Mutating a minibinder against a Sporomusa cyclic di-GMP phosphodiesterase

The starting design is a 64-residue helical minibinder that lays its first two helices against a mostly helical surface of a cyclic di-GMP phosphodiesterase from Sporomusa. All structures and binding effects described here are inferred by computation, not observed in experiments.

Target sequence, possibly one domain of the protein: MQKVASLLSLLGKHDPSTLSHCQSVAMQMFEWAACMDFSEREMQKSLTCGMVHDIGKLCLSSTILNKAEPLSEHEETMVKFHPLYGEAILNAMGLAEISRVIRYHRDRYDGCGSPDGLKEAELPFLSRMLAVCDAFDEMTNRRQETSRNLNTQQALQAIKRCAGTRFDPWLCQQFNSYMERIEATRDEYLS

Starting binder: MNLSEKYIRLMIIYLKYLHDLYGNLSDEEVKKYVREFMEQNGIPVKEEDVEFLLKLFNEIMKNE

Predicted structure:
Amino acid sequence: MQKVASLLSLLGKHDPSTLSHCQSVAMQMFEWAACMDFSEREMQKSLTCGMVHDIGKLCLSSTILNKAEPLSEHEETMVKFHPLYGEAILNAMGLAEISRVIRYHRDRYDGCGSPDGLKEAELPFLSRMLAVCDAFDEMTNRRQETSRNLNTQQALQAIKRCAGTRFDPWLCQQFNSYMERIEATRDEYLS
Amino acid sequence: MNLSEKYIRLMIIYLKYLHDLYGNLSDEEVKKYVREFMEQNGIPVKEEDVEFLLKLFNEIMKNE
Repeated sequence: MQKVASLLSLLGKHDPSTLSHCQSVAMQMFEWAACMDFSEREMQKSLTCGMVHDIGKLCLSSTILNKAEPLSEHEETMVKFHPLYGEAILNAMGLAEISRVIRYHRDRYDGCGSPDGLKEAELPFLSRMLAVCDAFDEMTNRRQETSRNLNTQQALQAIKRCAGTRFDPWLCQQFNSYMERIEATRDEYLS
Repeated sequence: MNLSEKYIRLMIIYLKYLHDLYGNLSDEEVKKYVREFMEQNGIPVKEEDVEFLLKLFNEIMKNE
């Protein structure tokens, strides 16, 4: 935990918006894991994976991360490979259990364009969950001043259209059920 | 208090994680994280609930 806290401190200094995104994804992973009846230990692992999933962005300049103009082809490649940088950082910190999750969290479920050719159940389960939460946060993100934000229903539809390609189709169904449960759980929590 | 027992348990697990992550949390830090969790879940932030969770968390951690 001390090593994770140090990494998050560095990430926050490097790019506060990326840290904020990671915290939001971590909270969503935790809540989704609770809805899926994960053990407390697995819920906490899900939190950690969400917290550090973009740690590879420490290897990218703040200029690239905050660029308003379209990225060059070279810059896009650097951004695309940040999960590899994240895996390397986490392995160097002795966090091998989660480094594999972070390595594959942006790989497609169908394996198309994947450097390692992993697909479907070959991808770690938490990587497949992270892919959904990461995309959902990006689509509904209100932290960016000029971004077009999708509402929850629009984001769920966009995720559904990518079931079986970008995302695990079973997890897409579970994510939709989780989002419905959030409304019911809010009523229960406010009783 | 408007919080269900199930939600209270979830919040305590979350706060214990943050305590393990960051070390000892100040009262203001605990309140901040409680408010952020409520806001992300679309739950109205009521300071009486925030204060209740703070007191409950501090009591739990005192016995650890």

On the binder's first helix, Leu10, Ile13 and Tyr14 gather around target Phe30, while Tyr17 and Leu21 reach toward the target's N-terminus. The second helix presents Phe37, Gln40 and Asn41 to the target stretch from Ser24 to Glu31. Binder Tyr7, Ile43 and Pro44 cover target Tyr189 and Leu190. Each variant is built on and compared with the reference, the best design up to that point.

Binder Leu21, which rests against target Met1, Val4, Ala5 and Leu8, is mutated to Met. This is predicted to be neutral for binding. The methionine keeps Val4 and Leu8 but trades the others for Leu47, Thr48 and Met51, and nearby binder contacts shift. One hydrophobic fit seems to replace another of similar value, and Leu21 stays.

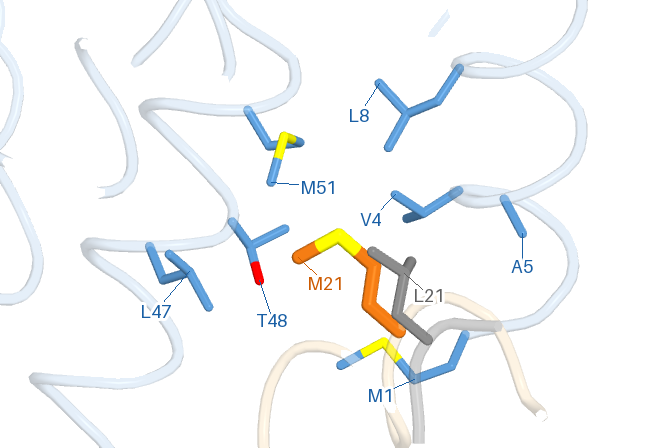
Leu21 to Met, with the old side chain gray, the new one orange and target residues blue, including Val4, Leu8, Leu47 and Met51. The close-ups each come from a single predicted structure, whose polar contacts are dashed; only those that persist from model to model count as bonds in the text.

Three binder mutations come together: Tyr14 to Phe, Gln40 to Tyr and Ile43 to Asp. Tyr14 contacts target Met27, Phe30 and Leu47, Gln40 touches Met27 and hydrogen-bonds to the Ser24 backbone, and Ile43 lies against Tyr189 and Leu190. Predicted binding falls far below the reference. No reliable bound arrangement emerges, so there are no new contacts to interpret. A carboxylate in place of a hydrophobic contact could be costly, but no mutation can be singled out, and none is kept.

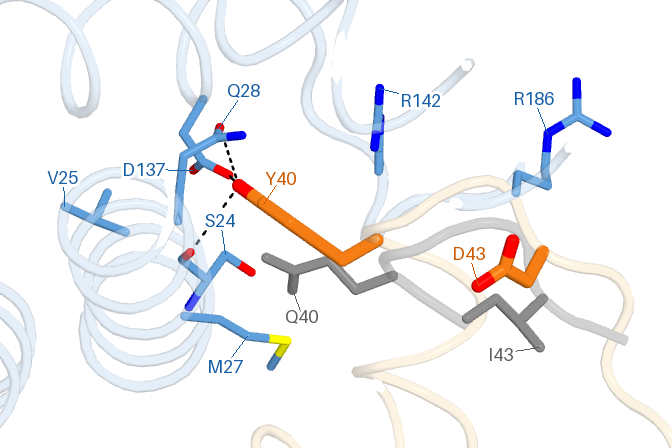
Gln40 to Tyr and Ile43 to Asp, with target residues including Ser24, Met27, Gln28 and Arg186.

Binder Asn41 to Arg replaces a residue that hydrogen-bonds to target Glu31 and, through its backbone, to Arg186. The variant shows improved binding in the model. Arginine lies along Glu31 and forms a salt bridge with it, and binder Tyr17 settles against target Thr48. A long, positive side chain probably suits this acidic partner better than a short amide. This becomes the reference.

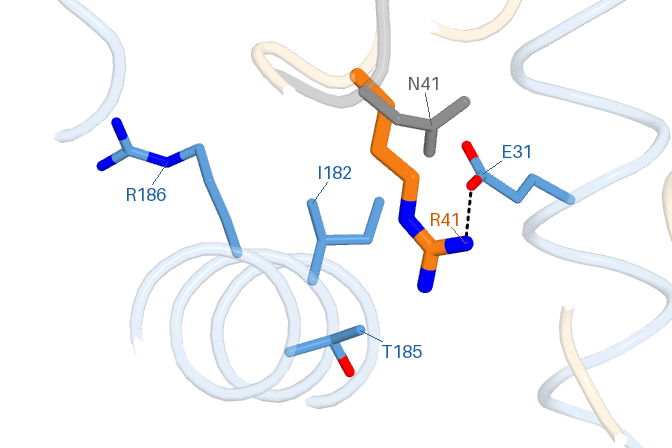
Asn41 to Arg, with target Glu31, Ile182, Thr185 and Arg186.

Next door, binder Gln40 to Phe changes a residue that touches target Ser24 and Met27 and hydrogen-bonds to the serine's side chain and backbone. Computed binding comes out stronger than for the reference. The ring spans Ser24, Met27 and Gln28, and this broad contact apparently outweighs the lost hydrogen bonds, for which water can compete. Phe40 is carried forward with Arg41.

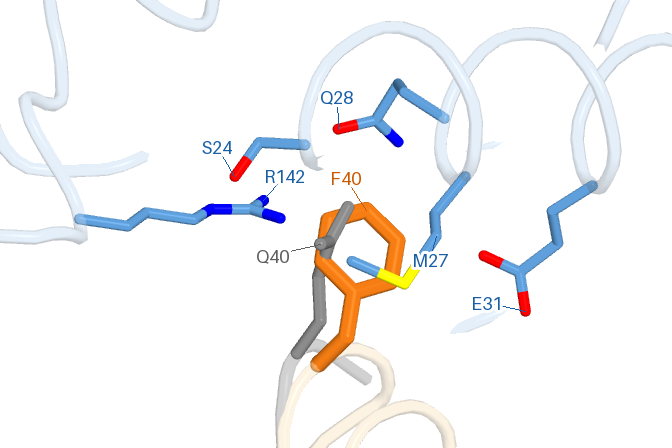
Gln40 to Phe, with target Ser24, Met27, Gln28, Glu31 and Arg142.

Binder Tyr17, which sits among target Met1, Gln44, Leu47 and Thr48 and hydrogen-bonds to Thr48, becomes Trp. The prediction is binding-neutral. Tryptophan preserves these interactions and also reaches Met51. Either aromatic hydrogen-bond donor seems to serve here, and Tyr17 remains.

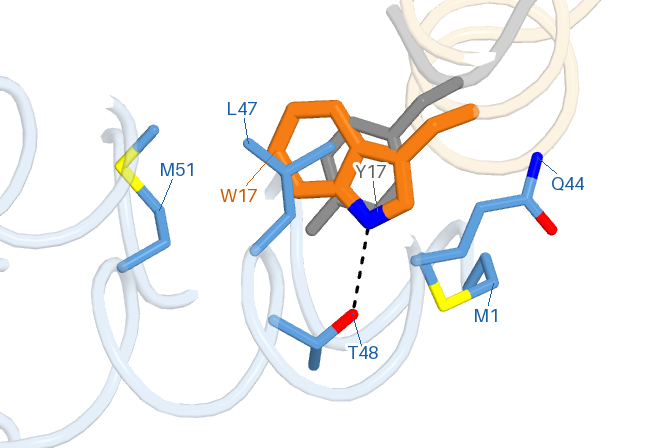
Tyr17 to Trp, with target Met1, Gln44, Leu47, Thr48 and Met51.

Binder Asp20 to Asn removes a charge from a residue that only grazes target Met1. The mutation is expected to be neutral for binding. Asparagine is just as loosely engaged, which may explain why the charge matters so little. The reference is unchanged.

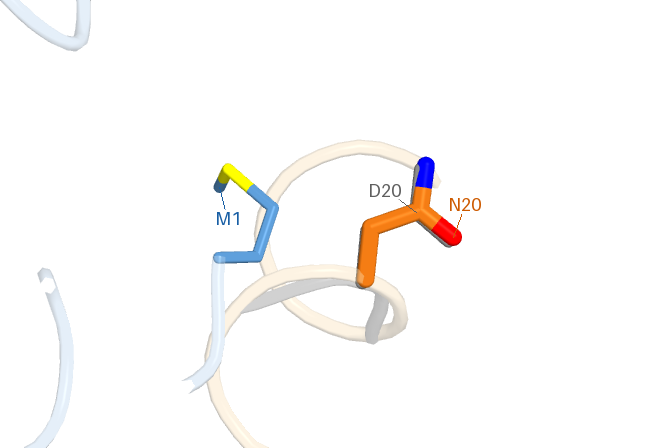
Asp20 to Asn, with target Met1.

Another variant combines binder Leu10 to Glu, Phe37 to Val and Lys46 to Leu. Leu10 touches target Phe30, Phe37 touches Met27 and Phe30, and Lys46 has no lasting target contact. Modelled binding goes down against the reference. Glu10 meets only Ala34, Val37 keeps only Met27, and Leu46 remains uninvolved. Binder Phe40 also slips from target Ser24 toward Glu31. Uncovering Phe30 from two sides is a plausible cause, though the individual effects are not separated. The set is dropped.

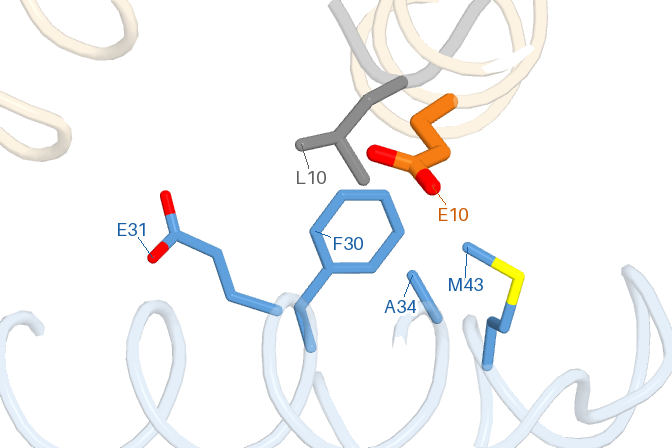
Leu10 to Glu, with target Phe30, Glu31, Ala34 and Met43.

Binder Arg9, which has no persistent partner on the target, is mutated to Lys. The variant shows unchanged predicted binding. Lysine finds no partner either, as might be expected for a charge-preserving swap outside the contact surface, and Arg9 stays.

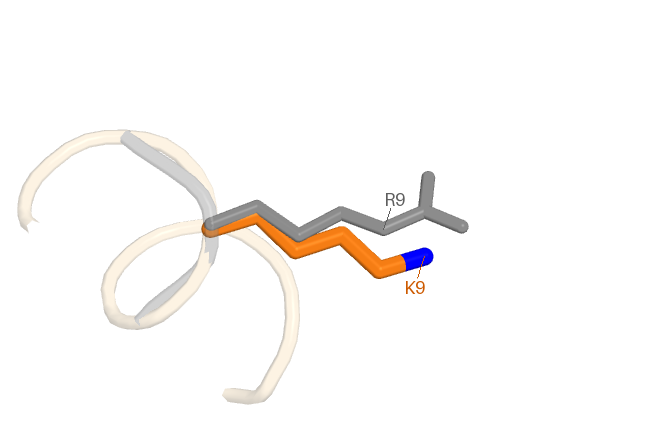
Arg9 to Lys, with no target residue near enough to draw.

Binder Leu10 to Met, Asp20 to Asn and Asn58 to Lys are made together. Leu10 rests on target Phe30, Asp20 brushes Met1, and Asn58, on the third helix, makes no regular target contact. Computed binding comes out stronger than for the reference. Met10 holds Phe30 and extends to Glu31 and Ala34, Asn20 settles against Met1, and Lys58 stays clear of the target. Binder Lys6 also gains a salt bridge with target Asp37. The methionine's wider reach is an attractive explanation, since Asn20 alone made little difference, but the gain belongs to the set. All three enter the reference.

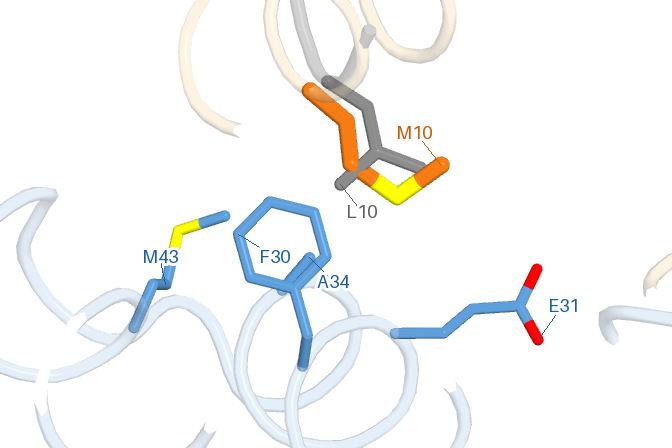
Leu10 to Met, with target Phe30, Glu31, Ala34 and Met43.

The next combination is binder Tyr14 to Gln, Phe40 to Leu and Lys46 to Arg. Tyr14 contacts target Met27, Phe30 and Leu47, Phe40 covers Ser24, Met27 and Gln28, and Lys46 now just skims Tyr189. Together they are a large predicted loss for binding, and the binder cannot be placed with any certainty. Removing two aromatic rings around Met27 may undermine the center of the interface, but the contacts cannot confirm this. None of the mutations is retained.

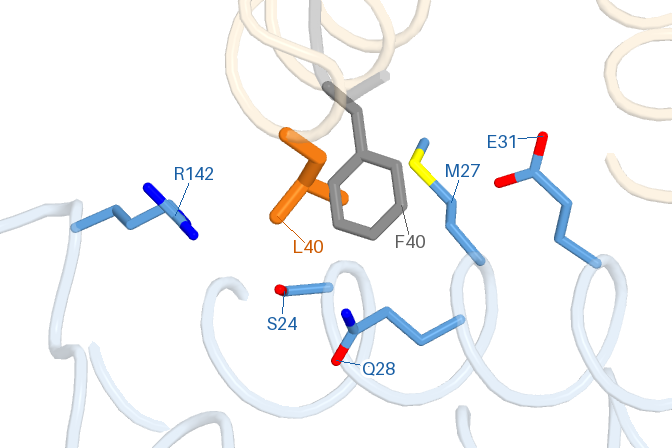
Phe40 to Leu, with target Ser24, Met27, Gln28, Glu31 and Arg142.

Binder Tyr17 to Trp returns on the updated reference, where the tyrosine still touches target Met1, Gln44, Leu47 and Thr48 and hydrogen-bonds to Thr48. It is predicted to be neutral for binding. Tryptophan again keeps those interactions and adds Met51, suggesting that the site has room for a larger ring without rewarding it. Tyr17 is kept.

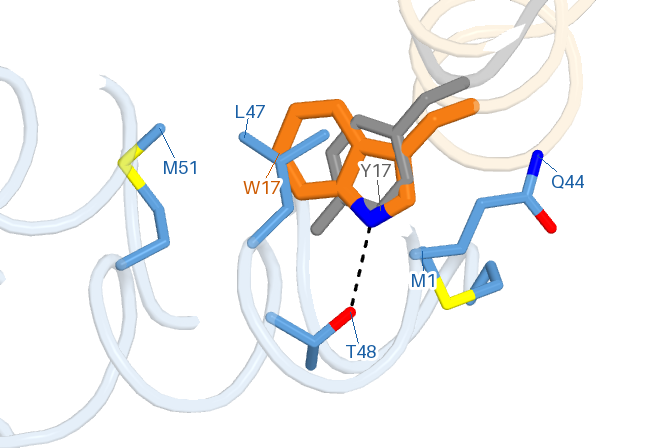
Tyr17 to Trp, with target Met1, Gln44, Leu47, Thr48 and Met51.

Binder Met10, in contact with target Phe30, Glu31 and Ala34, is mutated to Glu. Modelled binding drops below the reference. Glutamate retains only Ala34, and binder Phe40 again shifts from target Ser24 toward Glu31. A carboxylate is probably a poor cover for Phe30 and may be repelled by Glu31. This suggests that Glu10 also contributed to the earlier loss alongside Val37 and Leu46. Met10 stays.

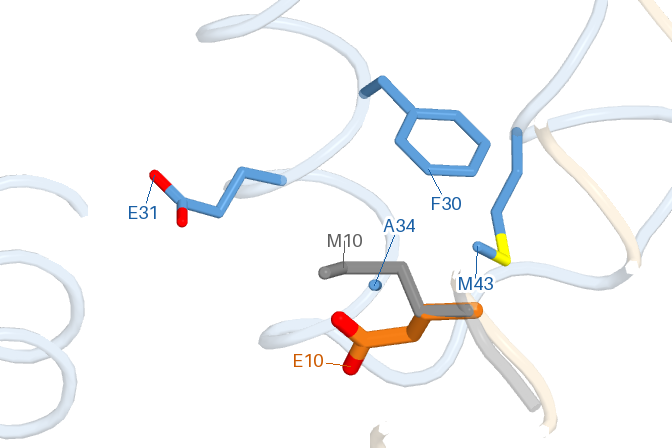
Met10 to Glu, with target Phe30, Glu31, Ala34 and Met43.

Binder Arg9 to Lys is also revisited, with the arginine now in faint contact with target Glu40 and Met43. The variant shows essentially unchanged binding in the model. Lysine loses those contacts, which were apparently worth little, and the reference keeps Arg9.

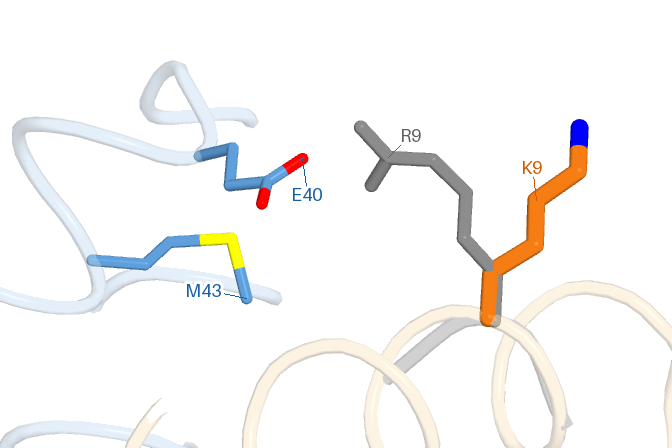
Arg9 to Lys, with target Glu40 and Met43.

Binder Leu3 to Trp enlarges a residue in the N-terminal loop that lightly touches target Tyr189. Predicted binding comes out weaker than for the reference. Tryptophan only grazes Thr185, and binder Arg41 loses a contact with target Ile182. The bulky ring may disturb the fit near the target's C-terminal helix, although these small changes do not fully explain the result. Leu3 remains.

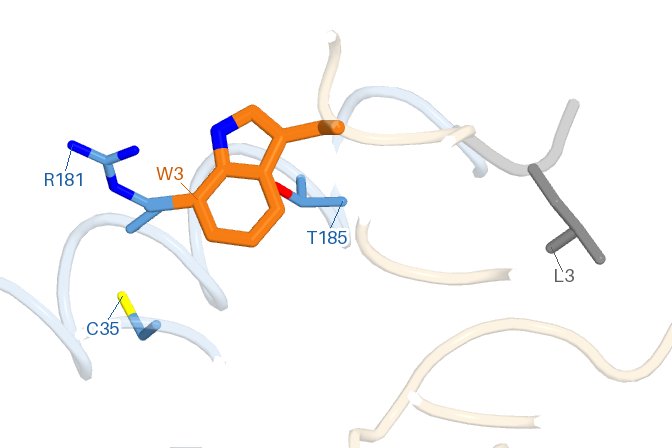
Leu3 to Trp, with the old binder laid onto the new pose and target Cys35, Arg181 and Thr185 drawn.

Binder Phe40 to Leu is made alone, replacing the ring that spans target Ser24, Met27 and Gln28. It is a predicted loss for binding. Leucine reaches only Met27, so being hydrophobic seems insufficient without the ring's breadth. The loss is smaller than when Gln14 and Arg46 accompanied it, implying that one or both added to that damage. Phe40 is retained.

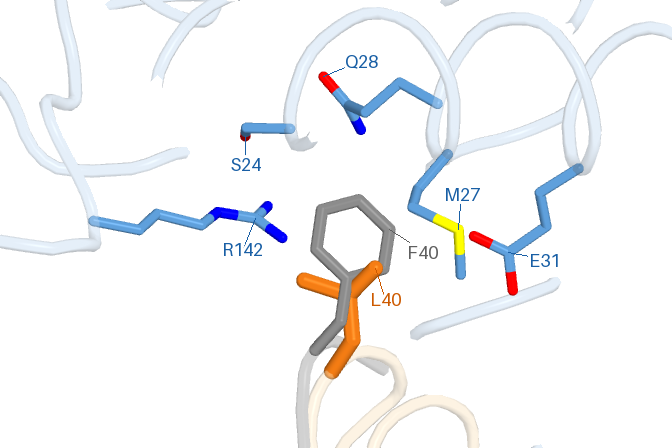
Phe40 to Leu, with target Ser24, Met27, Gln28, Glu31 and Arg142.

Binder Asn20 to Ser, Leu21 to Phe and Phe40 to Asp form another variant. Asn20 contacts target Met1, Leu21 contacts Met1, Val4 and Ala5, and Phe40 covers Ser24, Met27 and Gln28. The combination is computed to be strongly unfavorable for binding. Ser20 hardly reaches Met1, while Phe21 keeps the leucine's partners and adds Leu8 and Met51. Asp40 makes no stable contact, and binder Phe37 loses target Phe30. The short, charged residue at position 40 is the likeliest cause, given the result with leucine, but it is not isolated here. The variant is set aside.

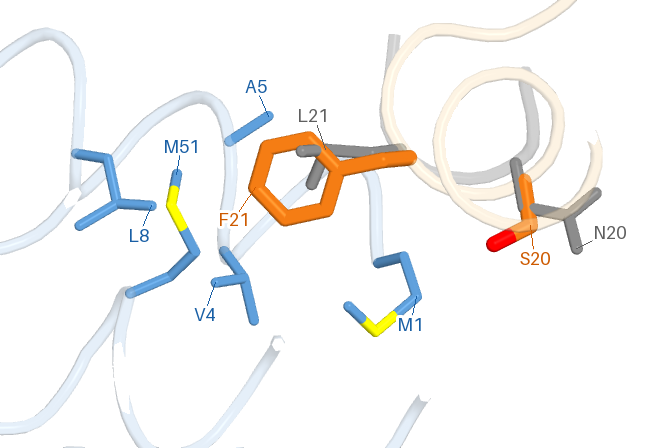
Leu21 to Phe and Asn20 to Ser, with target Met1, Val4, Ala5, Leu8 and Met51.

The best design overall carries Leu10 to Met, Asp20 to Asn, Gln40 to Phe, Asn41 to Arg and Asn58 to Lys. It is predicted to bind far better than the start, with a confidently modelled interface.

Final binder: MNLSEKYIRMMIIYLKYLHNLYGNLSDEEVKKYVREFMEFRGIPVKEEDVEFLLKLFKEIMKNE

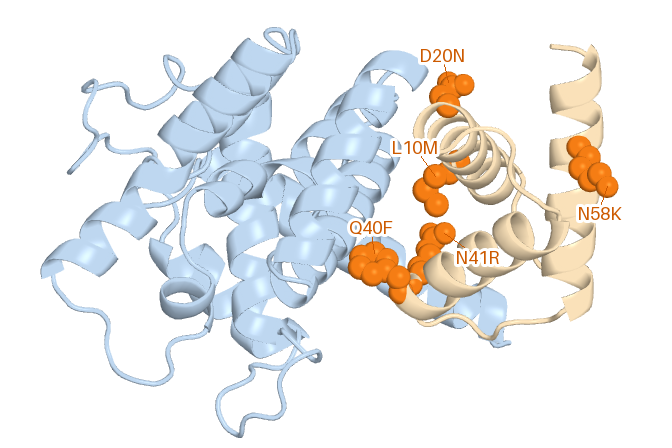
The whole final complex, with the target pale blue, the binder pale orange and side chains that differ from the start as orange spheres.

The predictions favor a binder that covers target Met27 and Phe30 with broad, largely nonpolar side chains. The clearest preferences are Phe at binder position 40, spanning target Ser24 to Gln28, and Arg at 41, pairing with target Glu31. Position 10 favors a hydrophobic residue against Phe30, with Met in the best design. Binder Tyr14 and Phe37 complete this core and look worth keeping, though they were only changed in combinations.

Around the core, binder position 17 accepts Tyr or Trp hydrogen-bonded to target Thr48, and position 21 accepts Leu or Met against the target's first helix. The final model also has binder Tyr7, Ile43 and Pro44 over target Tyr189 and Leu190, and salt bridges from binder Lys6 and Lys16 to target Asp37 and Glu40, none of them tested alone. Conservative swaps at binder positions 9 and 20 change little by themselves. The predictions argue against Glu at 10, Trp at 3, and trading Phe40 for a smaller side chain, whether hydrophobic or, probably, acidic.